# Mutating a minibinder against a LACTB2 winged helix protein

The target is a LACTB2 winged helix domain-containing protein from Chloroflexota.

Target sequence: MVAGHGEIYTATEKADAAIEYTIERLESILEGIREALDDGKARTAGEVLKIVADAQGVQIQALPQYVLYNTTVQSALSTLYQRGEIYPLFQDNSLAWSRSQ

Starting binder: SNGSPRLLGIIFDEEDKIFFLFMLSSGQKIVIEIDYEDLQDLEKFLKNRDEFREDLIEQFKDSDLDASDDEIEDLADDIIDRIENILREIKNAS

In silico complex, binder last:
């Protein structure tokens, strides 16, 4: 990576728009995860990823795309766990996520 | 720890951009937007890791961040580590 650095959005009108966009996108993903788990069934991260990607109209067709979208979903799962909204369950040496303890 | 940035989320969008949303210890929220194309691959990223880190720190110091120099370095390190992990996962999946 010789060229191309990230943009930093901090304290301008453009920064407020970028922050608001990112928060709105994150909240949409969080809500998608809540809905994916709302029927009371525990689901693996892979099952959640499929449900959320389908709901967002995303077609995952390449490994880099999968890794990036999975990173988004895993971060969102971690956020919900840290907020106490979802809980891990271990079934047959697999980790699943559930709204219920 | 006190004075550390906290990741609030990572978003990948349709234009192949990665957005990192952080909250600084001050309560200030920031977004770092990175074009996935600029990351290239793991080997090239690792070769240029120190340069990318220093460029991030310089950009943060030139920004209006309510953060100490130590927090700025922690922020850069966190972003670098997360990018490296993403690239390692892509390479390992190949």
């Amino acid at each position: 990576m010789v060229a191309g650095h990230g943009e930093i959005y901090t304290a301008t009108e453009k920064a407020d728009a970028a922050i608001e966009y990112t928060i709105e996108r994150l909240e949409s993903i969080l809500e998608g995860i809540r809905e994916a788990l709302d029927d009371g069934k525990a689901r693996t991260a892979g099952e959640v990823l499929k449900i959320v990607a389908d709901a967002q109209g995303v077609q995952i067709q390449a490994l880099p795309q999968y890794v990036l979208y999975n990173t988004t979903v895993q971060s969102a799962l971690s956020t919900l766990y840290q907020r106490g909204e979802i809980y891990p369950l271990f079934q047959d040496n697999s980790l699943a996520w559930s709204r219920s303890q | 720890s006190n004075g550390s940035p906290r990741l609030l989320g990572i978003i990948f969008d349709e234009e192949d951009k990665i957005f990192f949303l952080f909250m600084l210890s001050s309560g200030q929220k920031i977004v770092i937007e990175i074009d996935y194309e600029d990351l290239q691959d793991l080997e090239k990223f690792l070769k240029n890791r120190d340069e990318f880190r220093e460029d991030l720190i310089e950009q943060f110091k030139d920004s209006d961040l309510d953060a100490s120099d130590d927090e700025i370095e922690d922020l850069a390190d966190d972003i670098i580590d997360r990018i490296e992990n993403i690239l390692r996962e892509i390479k390992n999946a190949s």

All structures and effects here are computed predictions, and nothing has been measured.

## The rim of the interface

The first design is I10T/D38H/I90P. Binder I10, in strand 1, packs on target T71 and makes a backbone hydrogen bond to T72. Loop residue D38 touches target G4, and I90 in helix 2 covers target P64 and V67. The mutations are predicted to destabilize the complex severely, so the starting binder remains the working design. No reliable pose emerges. Proline disrupts helices and threonine is less hydrophobic than isoleucine, but the effects can't be separated.

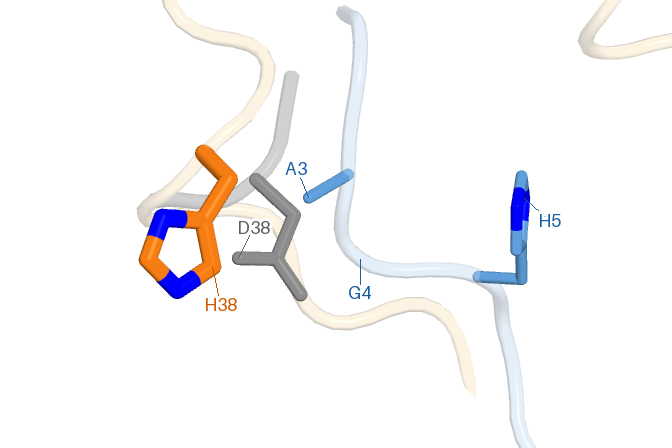
D38H overlaid on the earlier pose near target A3, G4 and H5, with the old side chain gray, the new one orange and target residues blue. These views use one predicted model apiece and draw its polar contacts as dashes; the text follows the consensus of the predictions, so the two can differ.

Next is Q59R, in helix 1, where the glutamine rests on target I8. Predicted affinity is about maintained, and the working design stays. Arginine keeps that contact and hydrogen-bonds to the backbone of target G6, apparently for little net benefit.

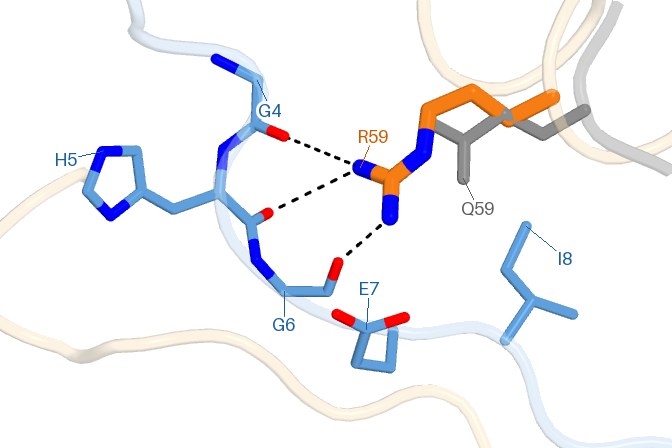
Q59R beside target residues G4 through I8.

D38T changes just the loop aspartate that touches target G4. This variant is a drop, predicted to bind worse. Threonine finds no stable contact, while binder Y36 loses target P64 and binder I86 loses target L68. The aspartate may help position the surrounding structure.

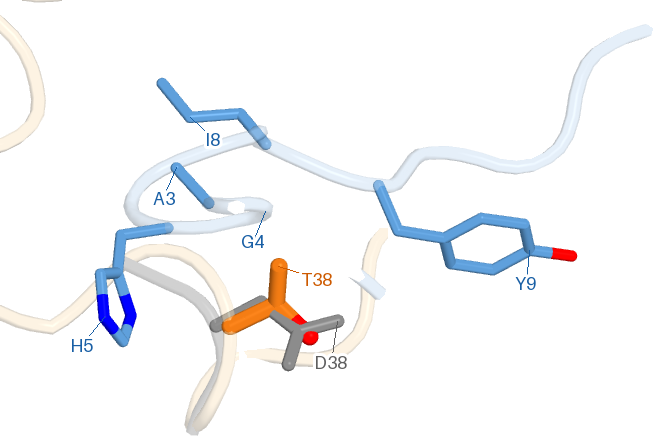
D38T with target A3, G4, H5, I8 and Y9.

## The binder's sheet

In E33N/F45E/N48L, the original contacts all come from E33 in strand 3, which pairs with the backbone of target E7 and both packs on and hydrogen-bonds to target Y9. F45 and N48 sit in helix 1. The combination destabilizes the modelled complex and is discarded. N33 moves its backbone bond to target Y9, E45 hydrogen-bonds to target H5, and L48 grazes target V2. Altered strand pairing or the lost phenylalanine could be responsible.

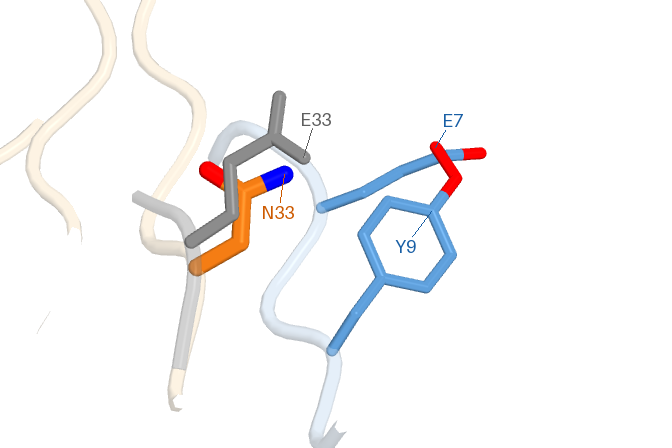
E33N next to target E7 and Y9.

I18R replaces a strand 2 isoleucine that packs against target L68. Predicted affinity falls sharply, and the mutation is left behind. The model finds no convincing pose, probably because a charged group is a poor partner for that leucine.

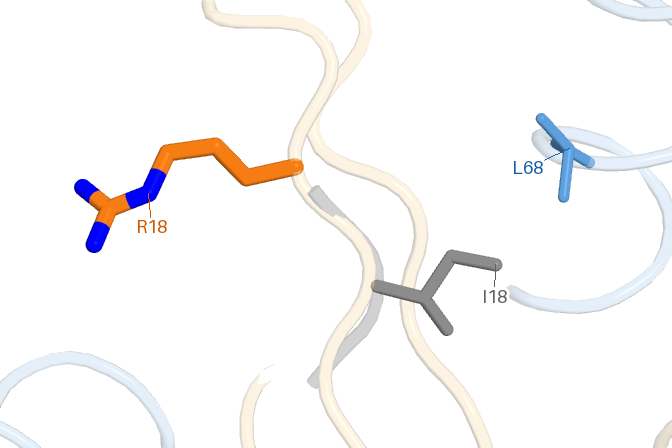
I18R overlaid on the earlier pose beside target L68.

F12R acts on strand 1, where phenylalanine lies against target Q65 and L68 and its backbone bonds to T72. The variant is a drop, predicted to bind far worse. Again there is no trustworthy pose. This patch likely prefers an aromatic ring to a flexible, charged side chain.

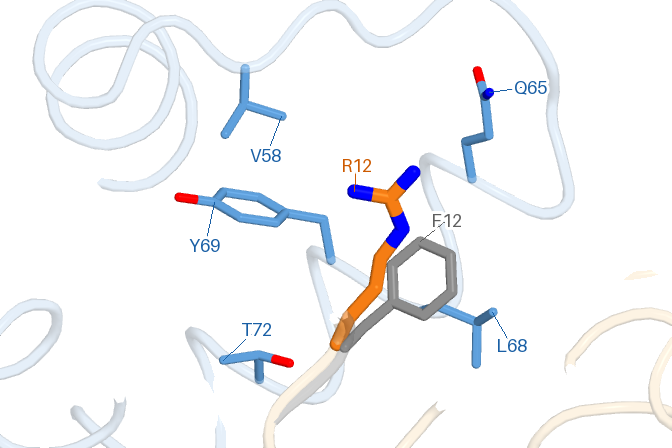
F12R among target V58, Q65, L68, Y69 and T72.

## The end of helix 2

A93L enlarges an alanine that touches target L63. It is predicted to stabilize the complex and becomes the working design. Leucine keeps L63 and also reaches target Y66, plausibly covering hydrophobic surface that a methyl group leaves exposed.

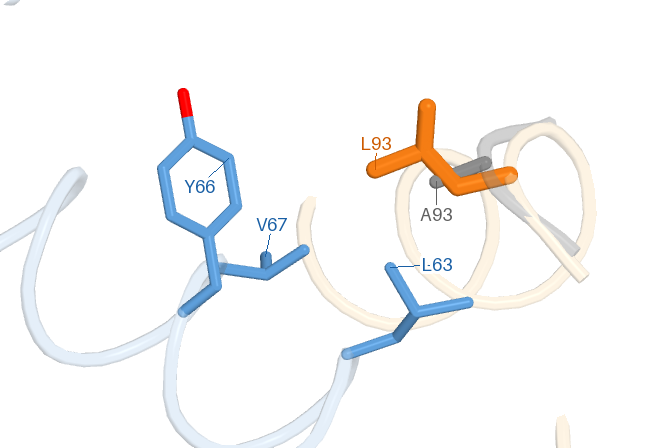
A93L with target L63, Y66 and V67.

## Strands 1 and 3 and a nearby loop

K29Y/V31L/E33V changes strand 3. Binder K29 only brushes target A11, I19 and I23. V31 pairs with the backbone of target Y9 and packs on A18, I19 and T22, while E33 bonds to target Y9 and E7, close to the latter's negative charge. Predicted affinity increases, and all three mutations carry forward.

Y29 now pairs with the backbone of target A11 and packs on I19 and I23. L31 adds packing on target Y9, and V33 keeps the backbone bond to target E7 without the like charge. Elsewhere, binder I11 gains target I29, and binder D13 loses its bond to target Y21. Fuller packing and less repulsion are reasonable explanations, though no mutation is isolated.

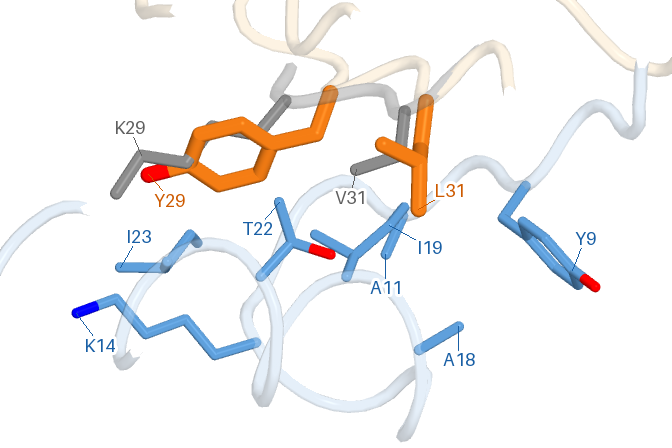
V31L and K29Y near target Y9, A11, A18, I19, T22 and I23.

G9N/I32D changes two residues with only marginal contacts: G9 in strand 1, near target L26 and S75, and I32 in strand 3, near target E7. This one is a drop, with far worse predicted binding. N9 packs on both its target neighbors and hydrogen-bonds to S75, while D32 only skims target H5 through I8. New contacts evidently don't guarantee a better design.

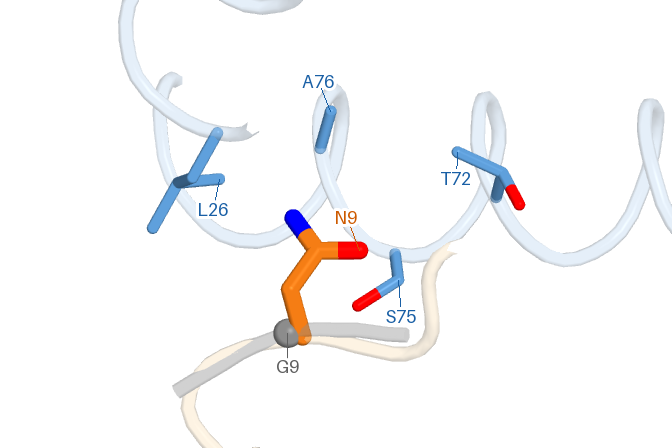
G9N with target L26, T72, S75 and A76.

D64E lengthens a loop residue that hardly reaches target T10. The predicted stability of the complex is essentially unchanged, so D64 stays. Glutamate makes no lasting contact, and binder helix 1 merely reshuffles its contacts with target V2 and H5. The position seems peripheral.

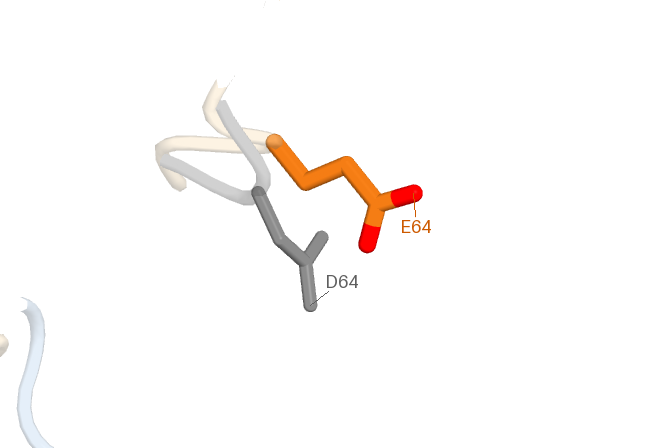
D64E, with no target residue near enough to draw.

In F12Y/Y29K, binder F12 starts out on target Q65, L68 and Y69, and Y29 on target I19 and I23. Computed affinity increases, making this the working design. Y12 loses Q65 but holds target L68, Y69 and the backbone bond to T72, consistent with a preference for a ring. K29 keeps the tyrosine's contacts, including the backbone bond to target A11, and binder D13 now packs on target R25. These contacts don't reveal which mutation helps.

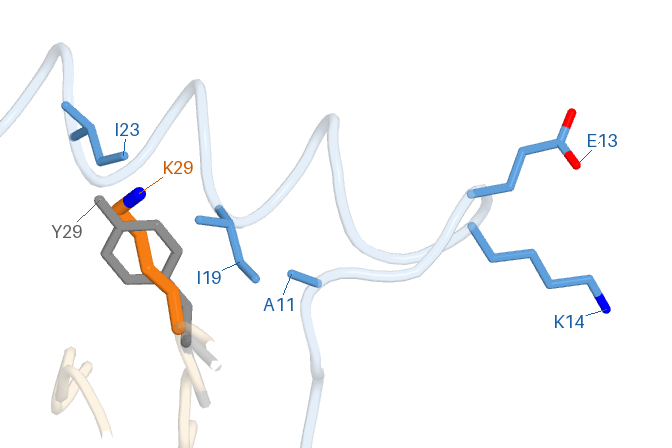
Y29K near target A11, E13, K14, I19 and I23.

L31A/V33E/L93A changes the binder leucine on target Y9, A18, I19 and T22, the valine on target Y9, and the leucine on target L63. The variant is a drop, expected to bind worse. A31 keeps its backbone bond but packs only on target I19. E33 regains a hydrogen bond to target Y9, A93 still touches target L63, and binder D13 loses its salt bridge with target R25. Reduced hydrophobic bulk probably contributes, in line with the A93L result.

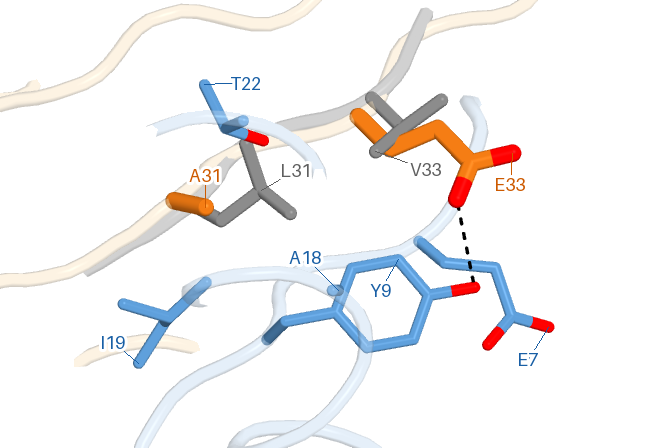
L31A and V33E with target E7, Y9, A18, I19 and T22.

## The sheet and its flanking helices

L21N/E51M alters L21 in strand 2, which packs on target L26, and E51 in helix 1, which packs on target V2. The pair destabilizes the predicted complex and isn't kept. M51 still touches V2, but N21 shifts to target T22. Binder K29 also loses target I19, and binder I30 loses target I8. A polar amide in a hydrophobic patch is the likelier culprit, though it isn't tested alone.

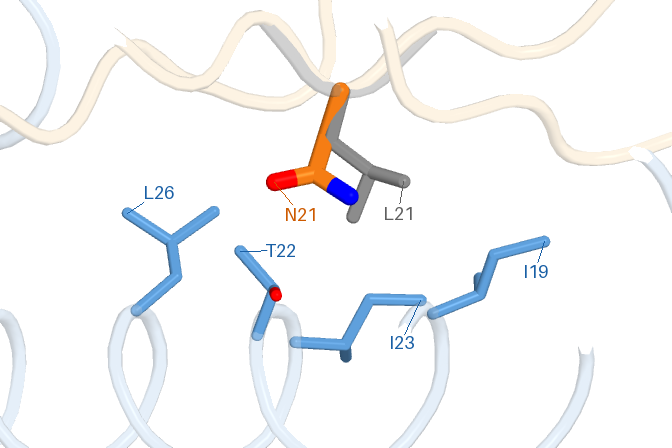
L21N among target I19, T22, I23 and L26.

I32D now appears alone, replacing the isoleucine that grazes target E7. Predicted affinity decreases steeply, so I32 stays. D32 bonds to the backbone of target E7 and packs on I8, but binder I10 loses target S75 and binder I11 loses target I29. Isoleucine may support the binder's own fold, whereas aspartate favors strands poorly and adds charge near an acidic target residue. This mutation could by itself account for the G9N/I32D result.

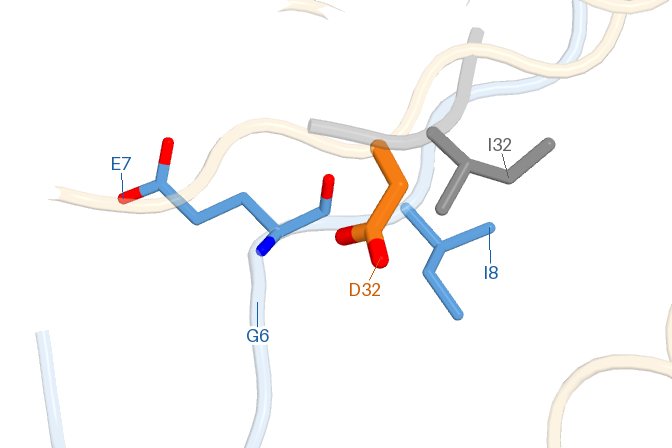
I32D beside target G6, E7 and I8.

L8K/G9M/I86Y combines two mutations in strand 1 with one in helix 2. Binder L8 lightly touches target L26 and T79, G9 is close to target L26 and S75, and I86 packs on target L68 and T71. It is a drop, predicted to bind far worse. K8 grazes target S75, M9 packs on target L26 and A76, and Y86 trades target T71 for V67. Binder I10 loses target S75, so the added bulk may displace strand 1.

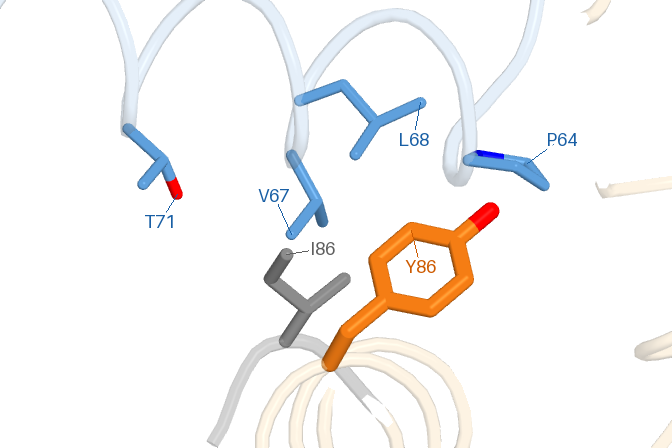
I86Y against target P64, V67, L68 and T71.

In L21F/K29Y/Q59R, the outgoing residues touch target L26 (from L21), I19 and I23 (from K29), and H5 and I8 (from Q59). The modelled complex is about as stable as before, and the working design stands. F21 moves onto target I19, T22 and I23, Y29 matches the lysine's contacts, and R59 bonds to the backbone of target G4 and G6. The mutations may be individually neutral or may offset each other.

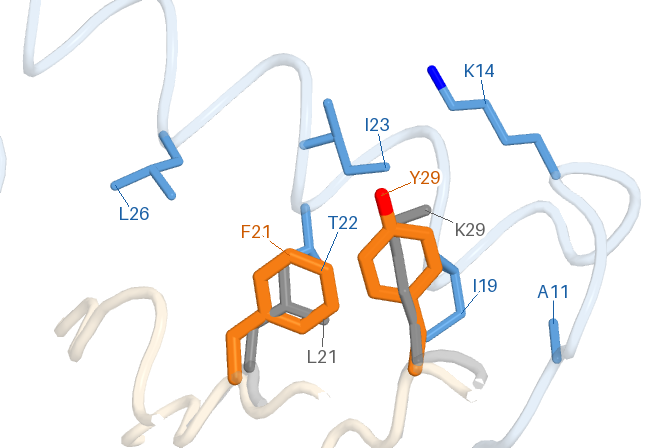
K29Y and L21F near target A11, K14, I19, T22, I23 and L26.

## What the target wants

The best design carries F12Y/V31L/E33V/A93L. It is predicted to bind far better than the starting binder, with a confidently modelled interface.

Final binder: SNGSPRLLGIIYDEEDKIFFLFMLSSGQKILIVIDYEDLQDLEKFLKNRDEFREDLIEQFKDSDLDASDDEIEDLADDIIDRIENILREIKNLS

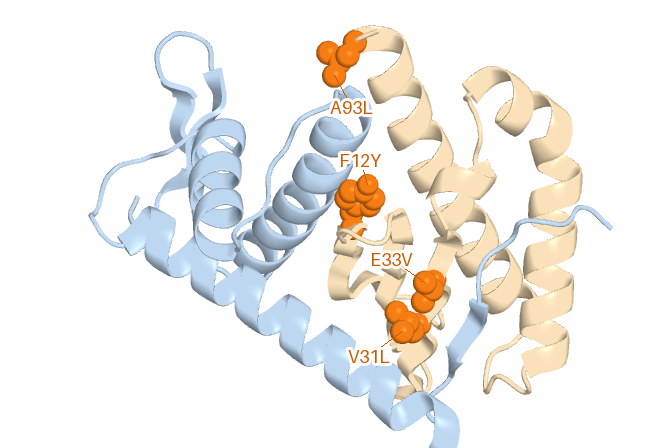
The whole complex, with the target pale blue, the binder pale orange and the mutated side chains as orange spheres.

The predictions favor a binder strand that pairs with target E7, Y9 and A11 through positions 33, 31 and 29. Valine at 33 and leucine at 31 suit it, while 29 accommodates lysine or tyrosine.

Along target L63 through S75, they favor an aromatic ring at binder position 12, isoleucine at 18 and leucine at 93, with I10, I86 and I90 completing the hydrophobic face. Binder I11 and L21 cover target L26, and binder D13 forms a salt bridge with target R25.

The models argue against arginine at binder positions 12 and 18, aspartate at 32 and threonine at 38. Proline in helix 2, extra bulk at 9 or 86, and small or polar residues at 31 and 21 are also suspect, though seen only in combinations. Extra hydrogen bonds appear to offer little when hydrophobic packing is lost.